Client: A lone tryptophan stands among the aromatic side chains on one face of my target, a bacterial cold-shock protein.

The target is: MSQGTVKWFNPAKGYGFITPDEGGTDVFVHFSALDASLTRNGERNLAEGQRVEFQIISGQKGPQAEQVQLV

My starting nanobody is: EVQLVESGGGLVQPGRSLTLSCAASGFTISDYFLGWYRQAPGKQRELVAAIYDTFLYPADSVKGRFTISRDNAKNSIYLQMNSLRPEDTALYYCAAFEIGEDGPDYWGQGTQVTVSS

Co-folded model of the target and the binder:
Amino acid sequence: MSQGTVKWFNPAKGYGFITPDEGGTDVFVHFSALDASLTRNGERNLAEGQRVEFQIISGQKGPQAEQVQLV
Amino acid sequence: EVQLVESGGGLVQPGRSLTLSCAASGFTISDYFLGWYRQAPGKQRELVAAIYDTFLYPADSVKGRFTISRDNAKNSIYLQMNSLRPEDTALYYCAAFEIGEDGPDYWGQGTQVTVSS
Repeated sequence: MSQGTVKWFNPAKGYGFITPDEGGTDVFVHFSALDASLTRNGERNLAEGQRVEFQIISGQKGPQAEQVQLV
Repeated sequence: EVQLVESGGGLVQPGRSLTLSCAASGFTISDYFLGWYRQAPGKQRELVAAIYDTFLYPADSVKGRFTISRDNAKNSIYLQMNSLRPEDTALYYCAAFEIGEDGPDYWGQGTQVTVSS
């Protein structure tokens, strides 16, 4: 599991980016990768500045997050 | 000028299939977050399925029934809808979001899908 800080997340679009603690490219995150514990008012989303842990998978356009949960 | 134009909606019986198409112009779809969204009367617009990079993001309510795809050569996005149910009745929108916090969003005008006996 990697750790990082949510850079931004747009709930209307359903995606955002995480700044990883280890450095490197910001990690794409879609709301479908969020653990159910991140549900607020029936919606899974994130907020800027939240601390999260996640798995990184490699995409053709860069890293993406999976299994995202609060630290 | 950026345009997204949906087509393929209609009235169908439960259990049948439809394919929605979305033709994009004024930009190249390959670098965008692409999605189909729907809005039923009195409800908020919701994601149906999205595609970005090599990954698909279907909503839980349509997993196994709906499939999003794209054809970069035709600059077009598709939604295959199988096993349609009355609760799938909605106005379906094609959307393209330029990646970035404040990038522009592009939306189509919508195409109506009505599932009724």

How do they meet?

Consultant: The structures and outcomes here are computed predictions, plausible but unmeasured. Numbering is sequential along each chain, without an antibody scheme. The binder's F33, F97 and I99 cover the target's aromatic strand residues Y15, F17, F28 and H30, while its E101 rests against that tryptophan, W8. CDR2 meets the target's G59–K61 loop. Binder D31 and D105 form salt bridges with target K61 and K13, respectively.

Client: What does S30→D + F33→Y + I99→V + P104→R do?

Consultant: The predicted effect is positive, so this mutant becomes the parent. In CDR1, Y33 keeps the ring's packing against target Y15, F28 and H30 and adds a hydrogen bond to H30. V99 still meets target Y15 and F17, while positions 30 and 104 make little or no contact. The added hydroxyl may help, but no replacement is isolated.

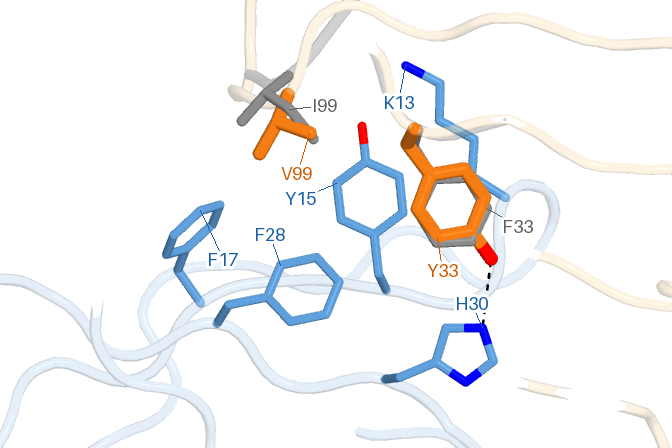
F33→Y + I99→V near target Y15, F17, F28 and H30, with old side chains gray, new ones orange and target residues blue. These views use one predicted model apiece and draw its polar contacts as dashes; the description keeps to bonds found in a majority of the models.

Client: And D53→N + Y57→H + F97→Y + V99→L?

Consultant: It scores far below the parent. These replacements alter contacts with the target's loop, H30, Y15 and F17 at once. No reliable pose emerges, so the cause stays open.

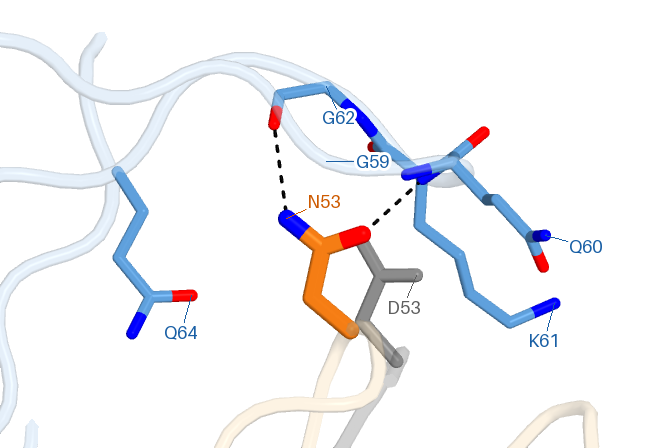
D53→N beside target G59, Q60 and K61.

Client: What about D53→W + F97→E?

Consultant: This is a poorer predicted binder. In CDR2, D53 hydrogen-bonds to the backbone of target Q60 and K61, whereas tryptophan merely leans on K61. In CDR3, E97 trades packing against target K13 and Y15 for a hydrogen bond to Y15. Either loss could matter.

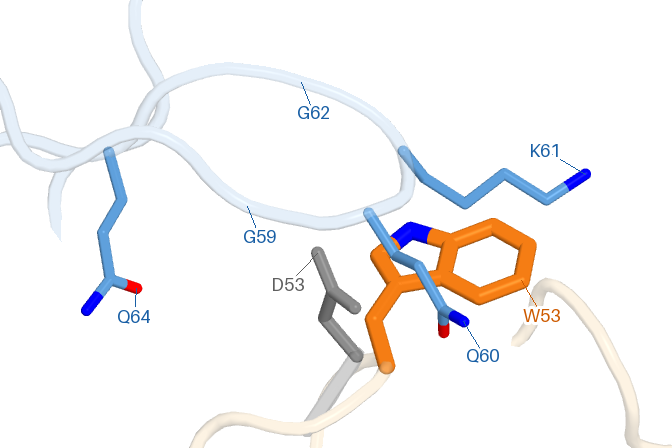
D53→W beside the target's G59–G62 loop.

Client: How does Y33→V + F97→N + G100→S + R104→L fare?

Consultant: It is predicted to bind much worse. V33 still touches target Y15 and F28 but no longer reaches H30, and N97 keeps target Y15 while losing K13. Positions 100 and 104 remain peripheral. Losing the ring at 33 is one plausible cause.

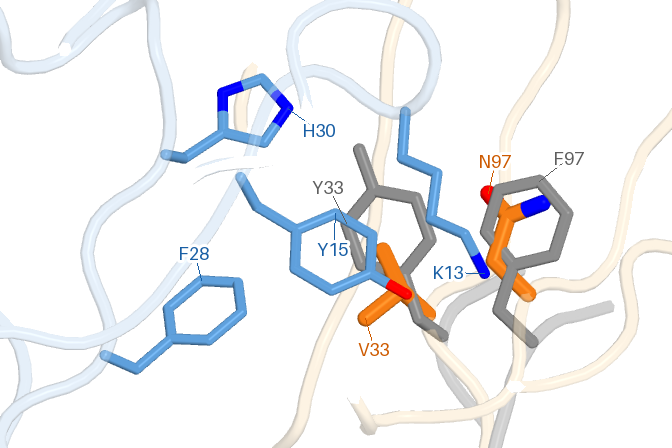
Y33→V + F97→N with target K13, Y15, F28 and H30.

Client: And Y33→E alone?

Consultant: The predicted effect is strongly negative, and no dependable pose remains. Tyrosine lies against three target rings, and a flexible, charged glutamate probably makes a poor cover for them.

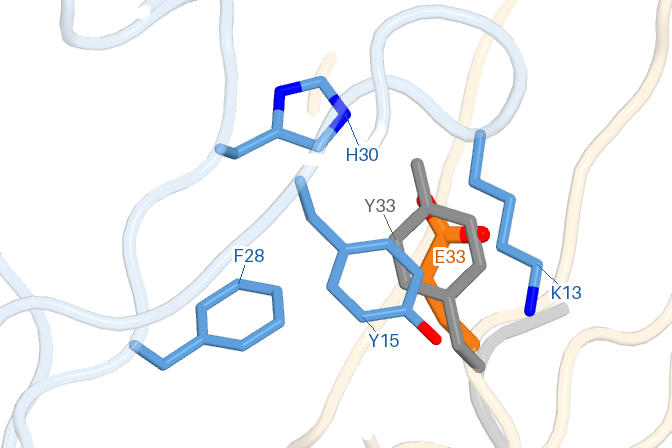
Y33→E near target Y15, F28 and H30.

Client: What happens with Y57→M + G100→P?

Consultant: That mutant scores below the parent. In CDR2, methionine preserves packing against target H30 but gives up tyrosine's hydrogen bond to target Q64. P100 only grazes target F17, though it might also restrict CDR3.

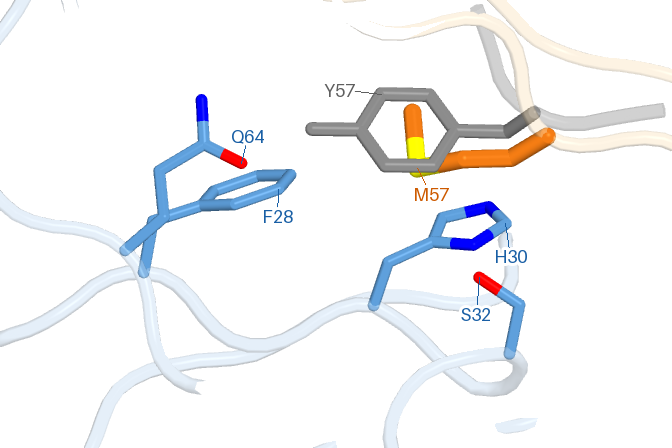
Y57→M with target F28, H30, S32 and Q64.

Client: How about Y52→N + E101→D?

Consultant: It is a far poorer predicted binder. In the parent, Y52 lies against target F28 and K61, and E101 against target W8. Shorter side chains may miss those partners, but the pose is too uncertain to tell.

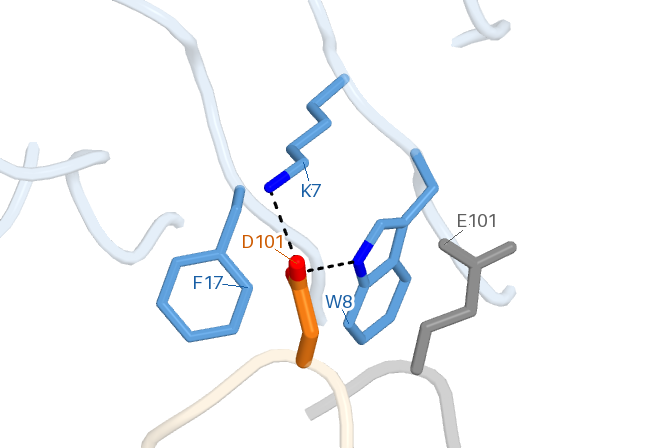
E101→D near target K7, W8 and F17.

Client: What does F97→N do by itself?

Consultant: It scores far above the parent and takes its place. N97 retains contact with target K13 and Y15 and adds a hydrogen bond to Y15. Binder G103 gains a backbone hydrogen bond to K13, although binder Y37 loses its bond there and binder D60 loses a salt bridge with target R44. A small amide may fit this spot better than a ring. The earlier mutant containing N97 presumably suffers from its other replacements.

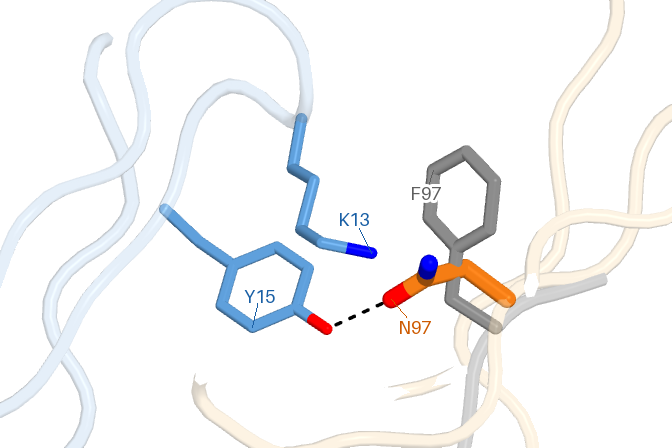
F97→N beside target K13 and Y15.

Client: And G100→E + E101→R?

Consultant: This mutant is predicted to bind better and becomes the parent. R101 stays against target W8, hydrogen-bonds to the K7 backbone and forms a salt bridge with E48. Arginine plausibly suits an aromatic ring with an acid nearby, but E100, which just brushes W8, could share the credit. Meanwhile, binder V99 gains target F28, and N97 loses its packing and hydrogen bond.

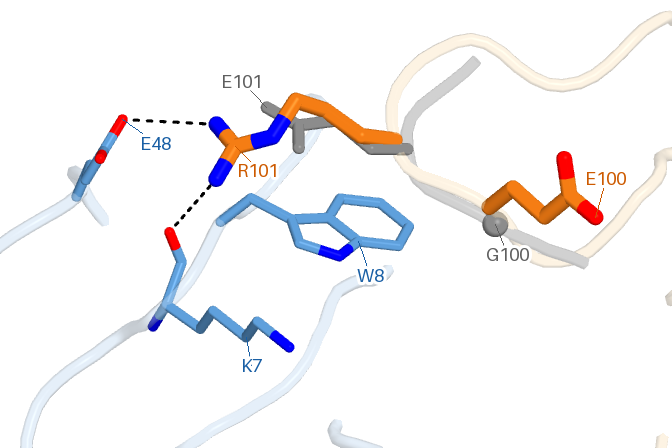
G100→E + E101→R with target K7, W8 and E48.

Client: What of D53→E + D105→Y?

Consultant: The predicted effect is sharply negative. E53 keeps the hydrogen bonds to the target loop but packs only against K61. In CDR3, Y105 gives up the salt bridge with target K13 and finds no lasting partner. Both the longer acid and the missing charge may contribute.

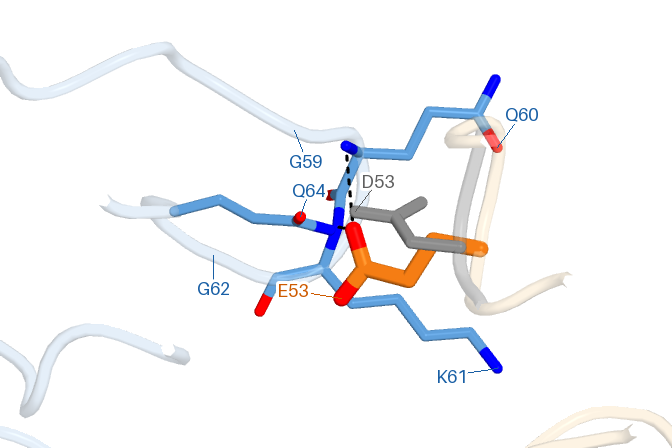
D53→E beside target G59, Q60 and K61.

Client: And Y33→V + N97→H + E100→S + R101→P?

Consultant: It falls far below the parent. V33 again loses target H30. P101 touches target W8 but lacks arginine's bonds to K7 and E48. H97 settles against target Y15 and S100 makes only glancing contacts, apparently too little to compensate.

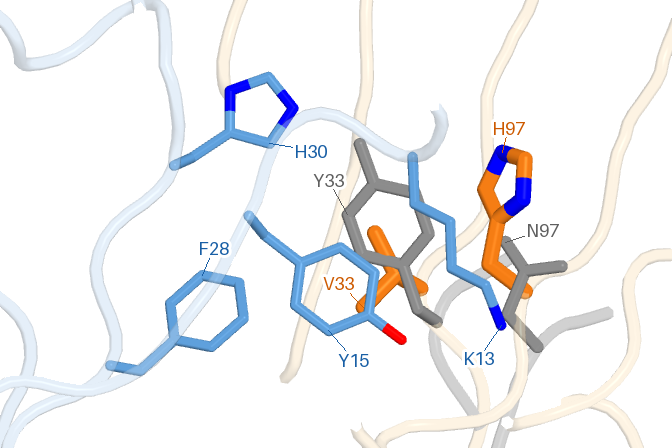
Y33→V + N97→H with target K13, Y15, F28 and H30.

Client: How does D31→Y + D53→W + F55→N + R101→E compare?

Consultant: Predicted binding is much worse. Y31 loses the salt bridge with target K61, and W53 loses the loop's backbone bonds. N55 hydrogen-bonds to target Q64 but abandons I57, S58 and G59, while E101 brings a like charge near target E48. The losses cannot be weighed separately.

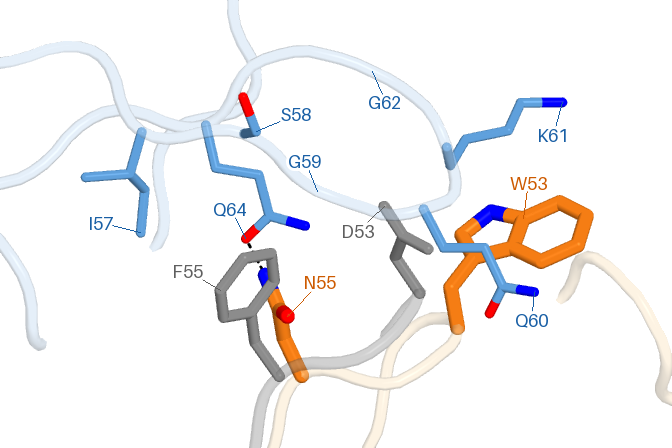
D53→W + F55→N along target I57–G62 and Q64.

Client: What about Y33→F + N97→D + E100→R + R104→P?

Consultant: This is a much poorer predicted binder. F33 keeps its packing but cannot hydrogen-bond to target H30. D97 gains a salt bridge with target K13, and R100 a backbone bond to it, yet binder D105 loses its own bridge there. Position 104 stays out of contact. The new charge pair may simply displace the old one.

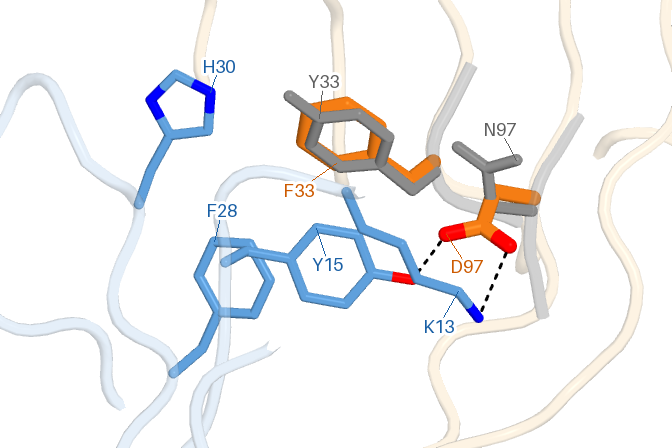
Y33→F + N97→D with target K13, Y15, F28 and H30.

Client: And Y33→D + D53→Q + F55→M + V99→I?

Consultant: It scores far below the parent, with no trustworthy pose. The replacements alter side chains facing both the target's aromatic patch and its loop. The acid at 33 is a suspect, given the result with glutamate alone.

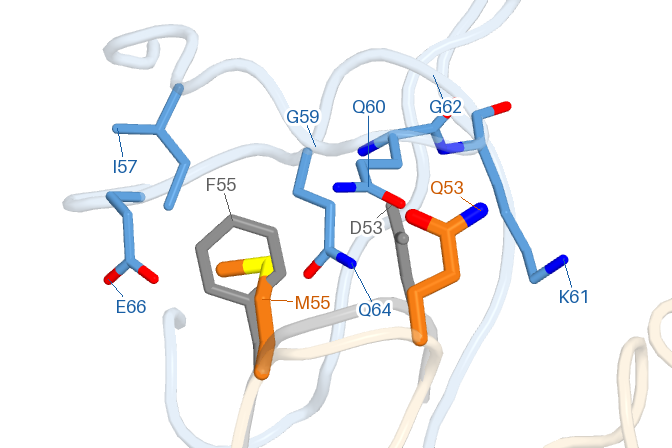
D53→Q + F55→M, overlaid on the parent's pose, near target I57, Q60, K61 and Q64.

Client: What does V99→E do?

Consultant: Its predicted effect is large and negative. In CDR3, valine nestles against target F17 and F28, whereas glutamate leaves them for a salt bridge with target K61. Covering those nonpolar rings seems worth more than the added charge pair.

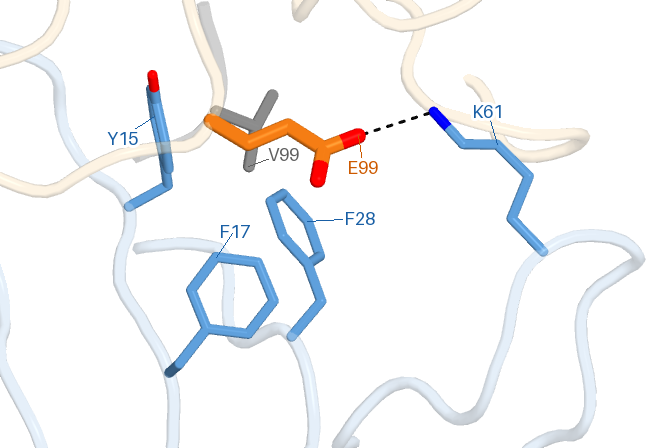
V99→E with target Y15, F17, F28 and K61.

Client: And D53→L?

Consultant: The mutant is predicted to bind worse. Leucine still touches target K61, but its side chain cannot accept hydrogen bonds from the loop backbone. Nearby, binder F55 loses target I57 and S58, suggesting that aspartate helps seat CDR2.

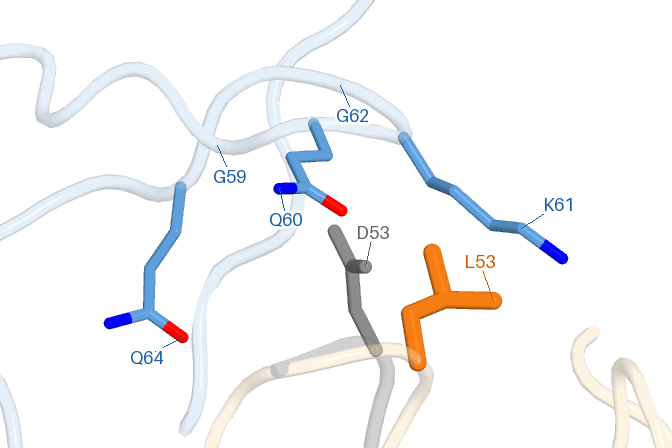
D53→L beside target G59, Q60 and K61.

Client: How about D31→Q + Y33→F + D53→L + R101→L?

Consultant: That makes a far poorer predicted binder. Each replacement removes polar bonds to the target: 31 with K61, 33 with H30, 53 with the loop backbone, and 101 with K7 and E48. Packing survives at 33 and 101, but appears insufficient.

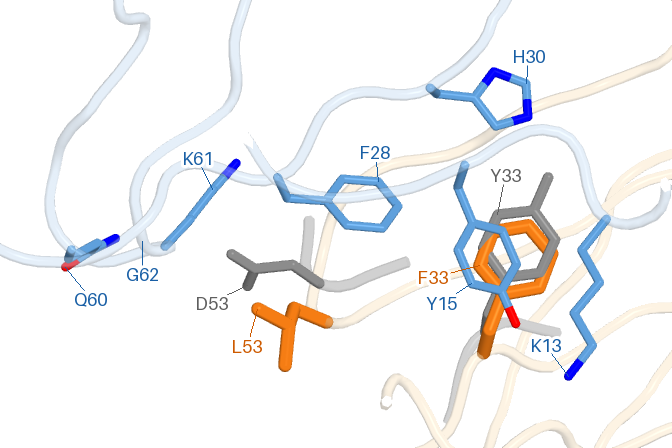
Y33→F + D53→L with target Y15, F28, H30, Q60 and K61.

Client: And P58→Y + R101→E?

Consultant: It scores about level with the parent, which stays. E101 keeps target W8, loses the K7 bond and faces E48 with a like charge. Y58 makes no lasting contact, but binder T54 gains a hydrogen bond to target Q64, and F55 shifts onto target F28 and H30. Those contacts may compensate, or arginine's salt bridge may matter less than it appears to.

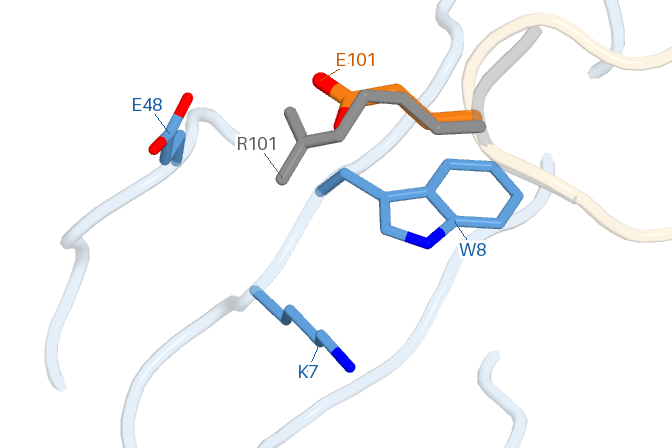
R101→E near target K7, W8 and E48.

Client: What about D53→Q?

Consultant: The predicted effect is negative. Glutamine keeps the backbone bond and packing with target K61 but loses G59 and Q60. A longer, neutral side chain probably matches this loop less closely than aspartate.

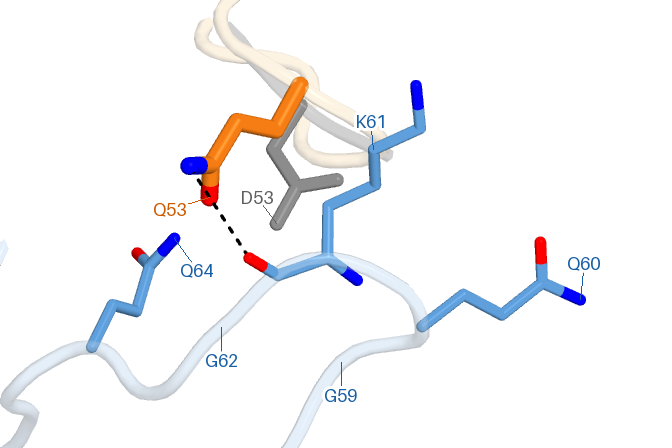
D53→Q beside the target's G59–G62 loop.

Client: Which design comes out best overall?

Consultant: The one carrying S30→D + F33→Y + F97→N + I99→V + G100→E + E101→R + P104→R. It is predicted to bind far better than the start, and its interface is confidently modelled.

Its sequence is: EVQLVESGGGLVQPGRSLTLSCAASGFTIDDYYLGWYRQAPGKQRELVAAIYDTFLYPADSVKGRFTISRDNAKNSIYLQMNSLRPEDTALYYCAANEVERDGRDYWGQGTQVTVSS

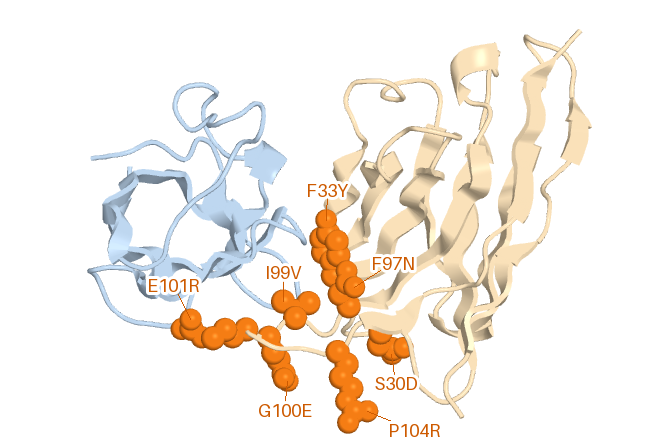
The final complex, with the target pale blue, the binder pale orange and side chains that differ from the start as orange spheres.

Client: So what does this target want from a binder?

Consultant: The predictions favor covering its aromatic patch with tyrosine at binder position 33, which also hydrogen-bonds to target H30, and a nonpolar side chain such as valine at 99. They favor aspartate at 53 against the target's Q60–K61 backbone, and asparagine over phenylalanine at 97, the clearest isolated gain, although its contacts do not persist.

With less certainty, since the evidence comes from combined replacements, they favor keeping the binder's Y52, F55 and Y57, and the acids at 31 and 105 that face target lysines. Arginine at 101 suits target W8 and E48 but does not look essential.

They argue against acids at 33 or 99, shrinking the ring at 33, and longer or nonpolar side chains at 53. A new salt bridge is unlikely to repay uncovering the target's aromatic rings.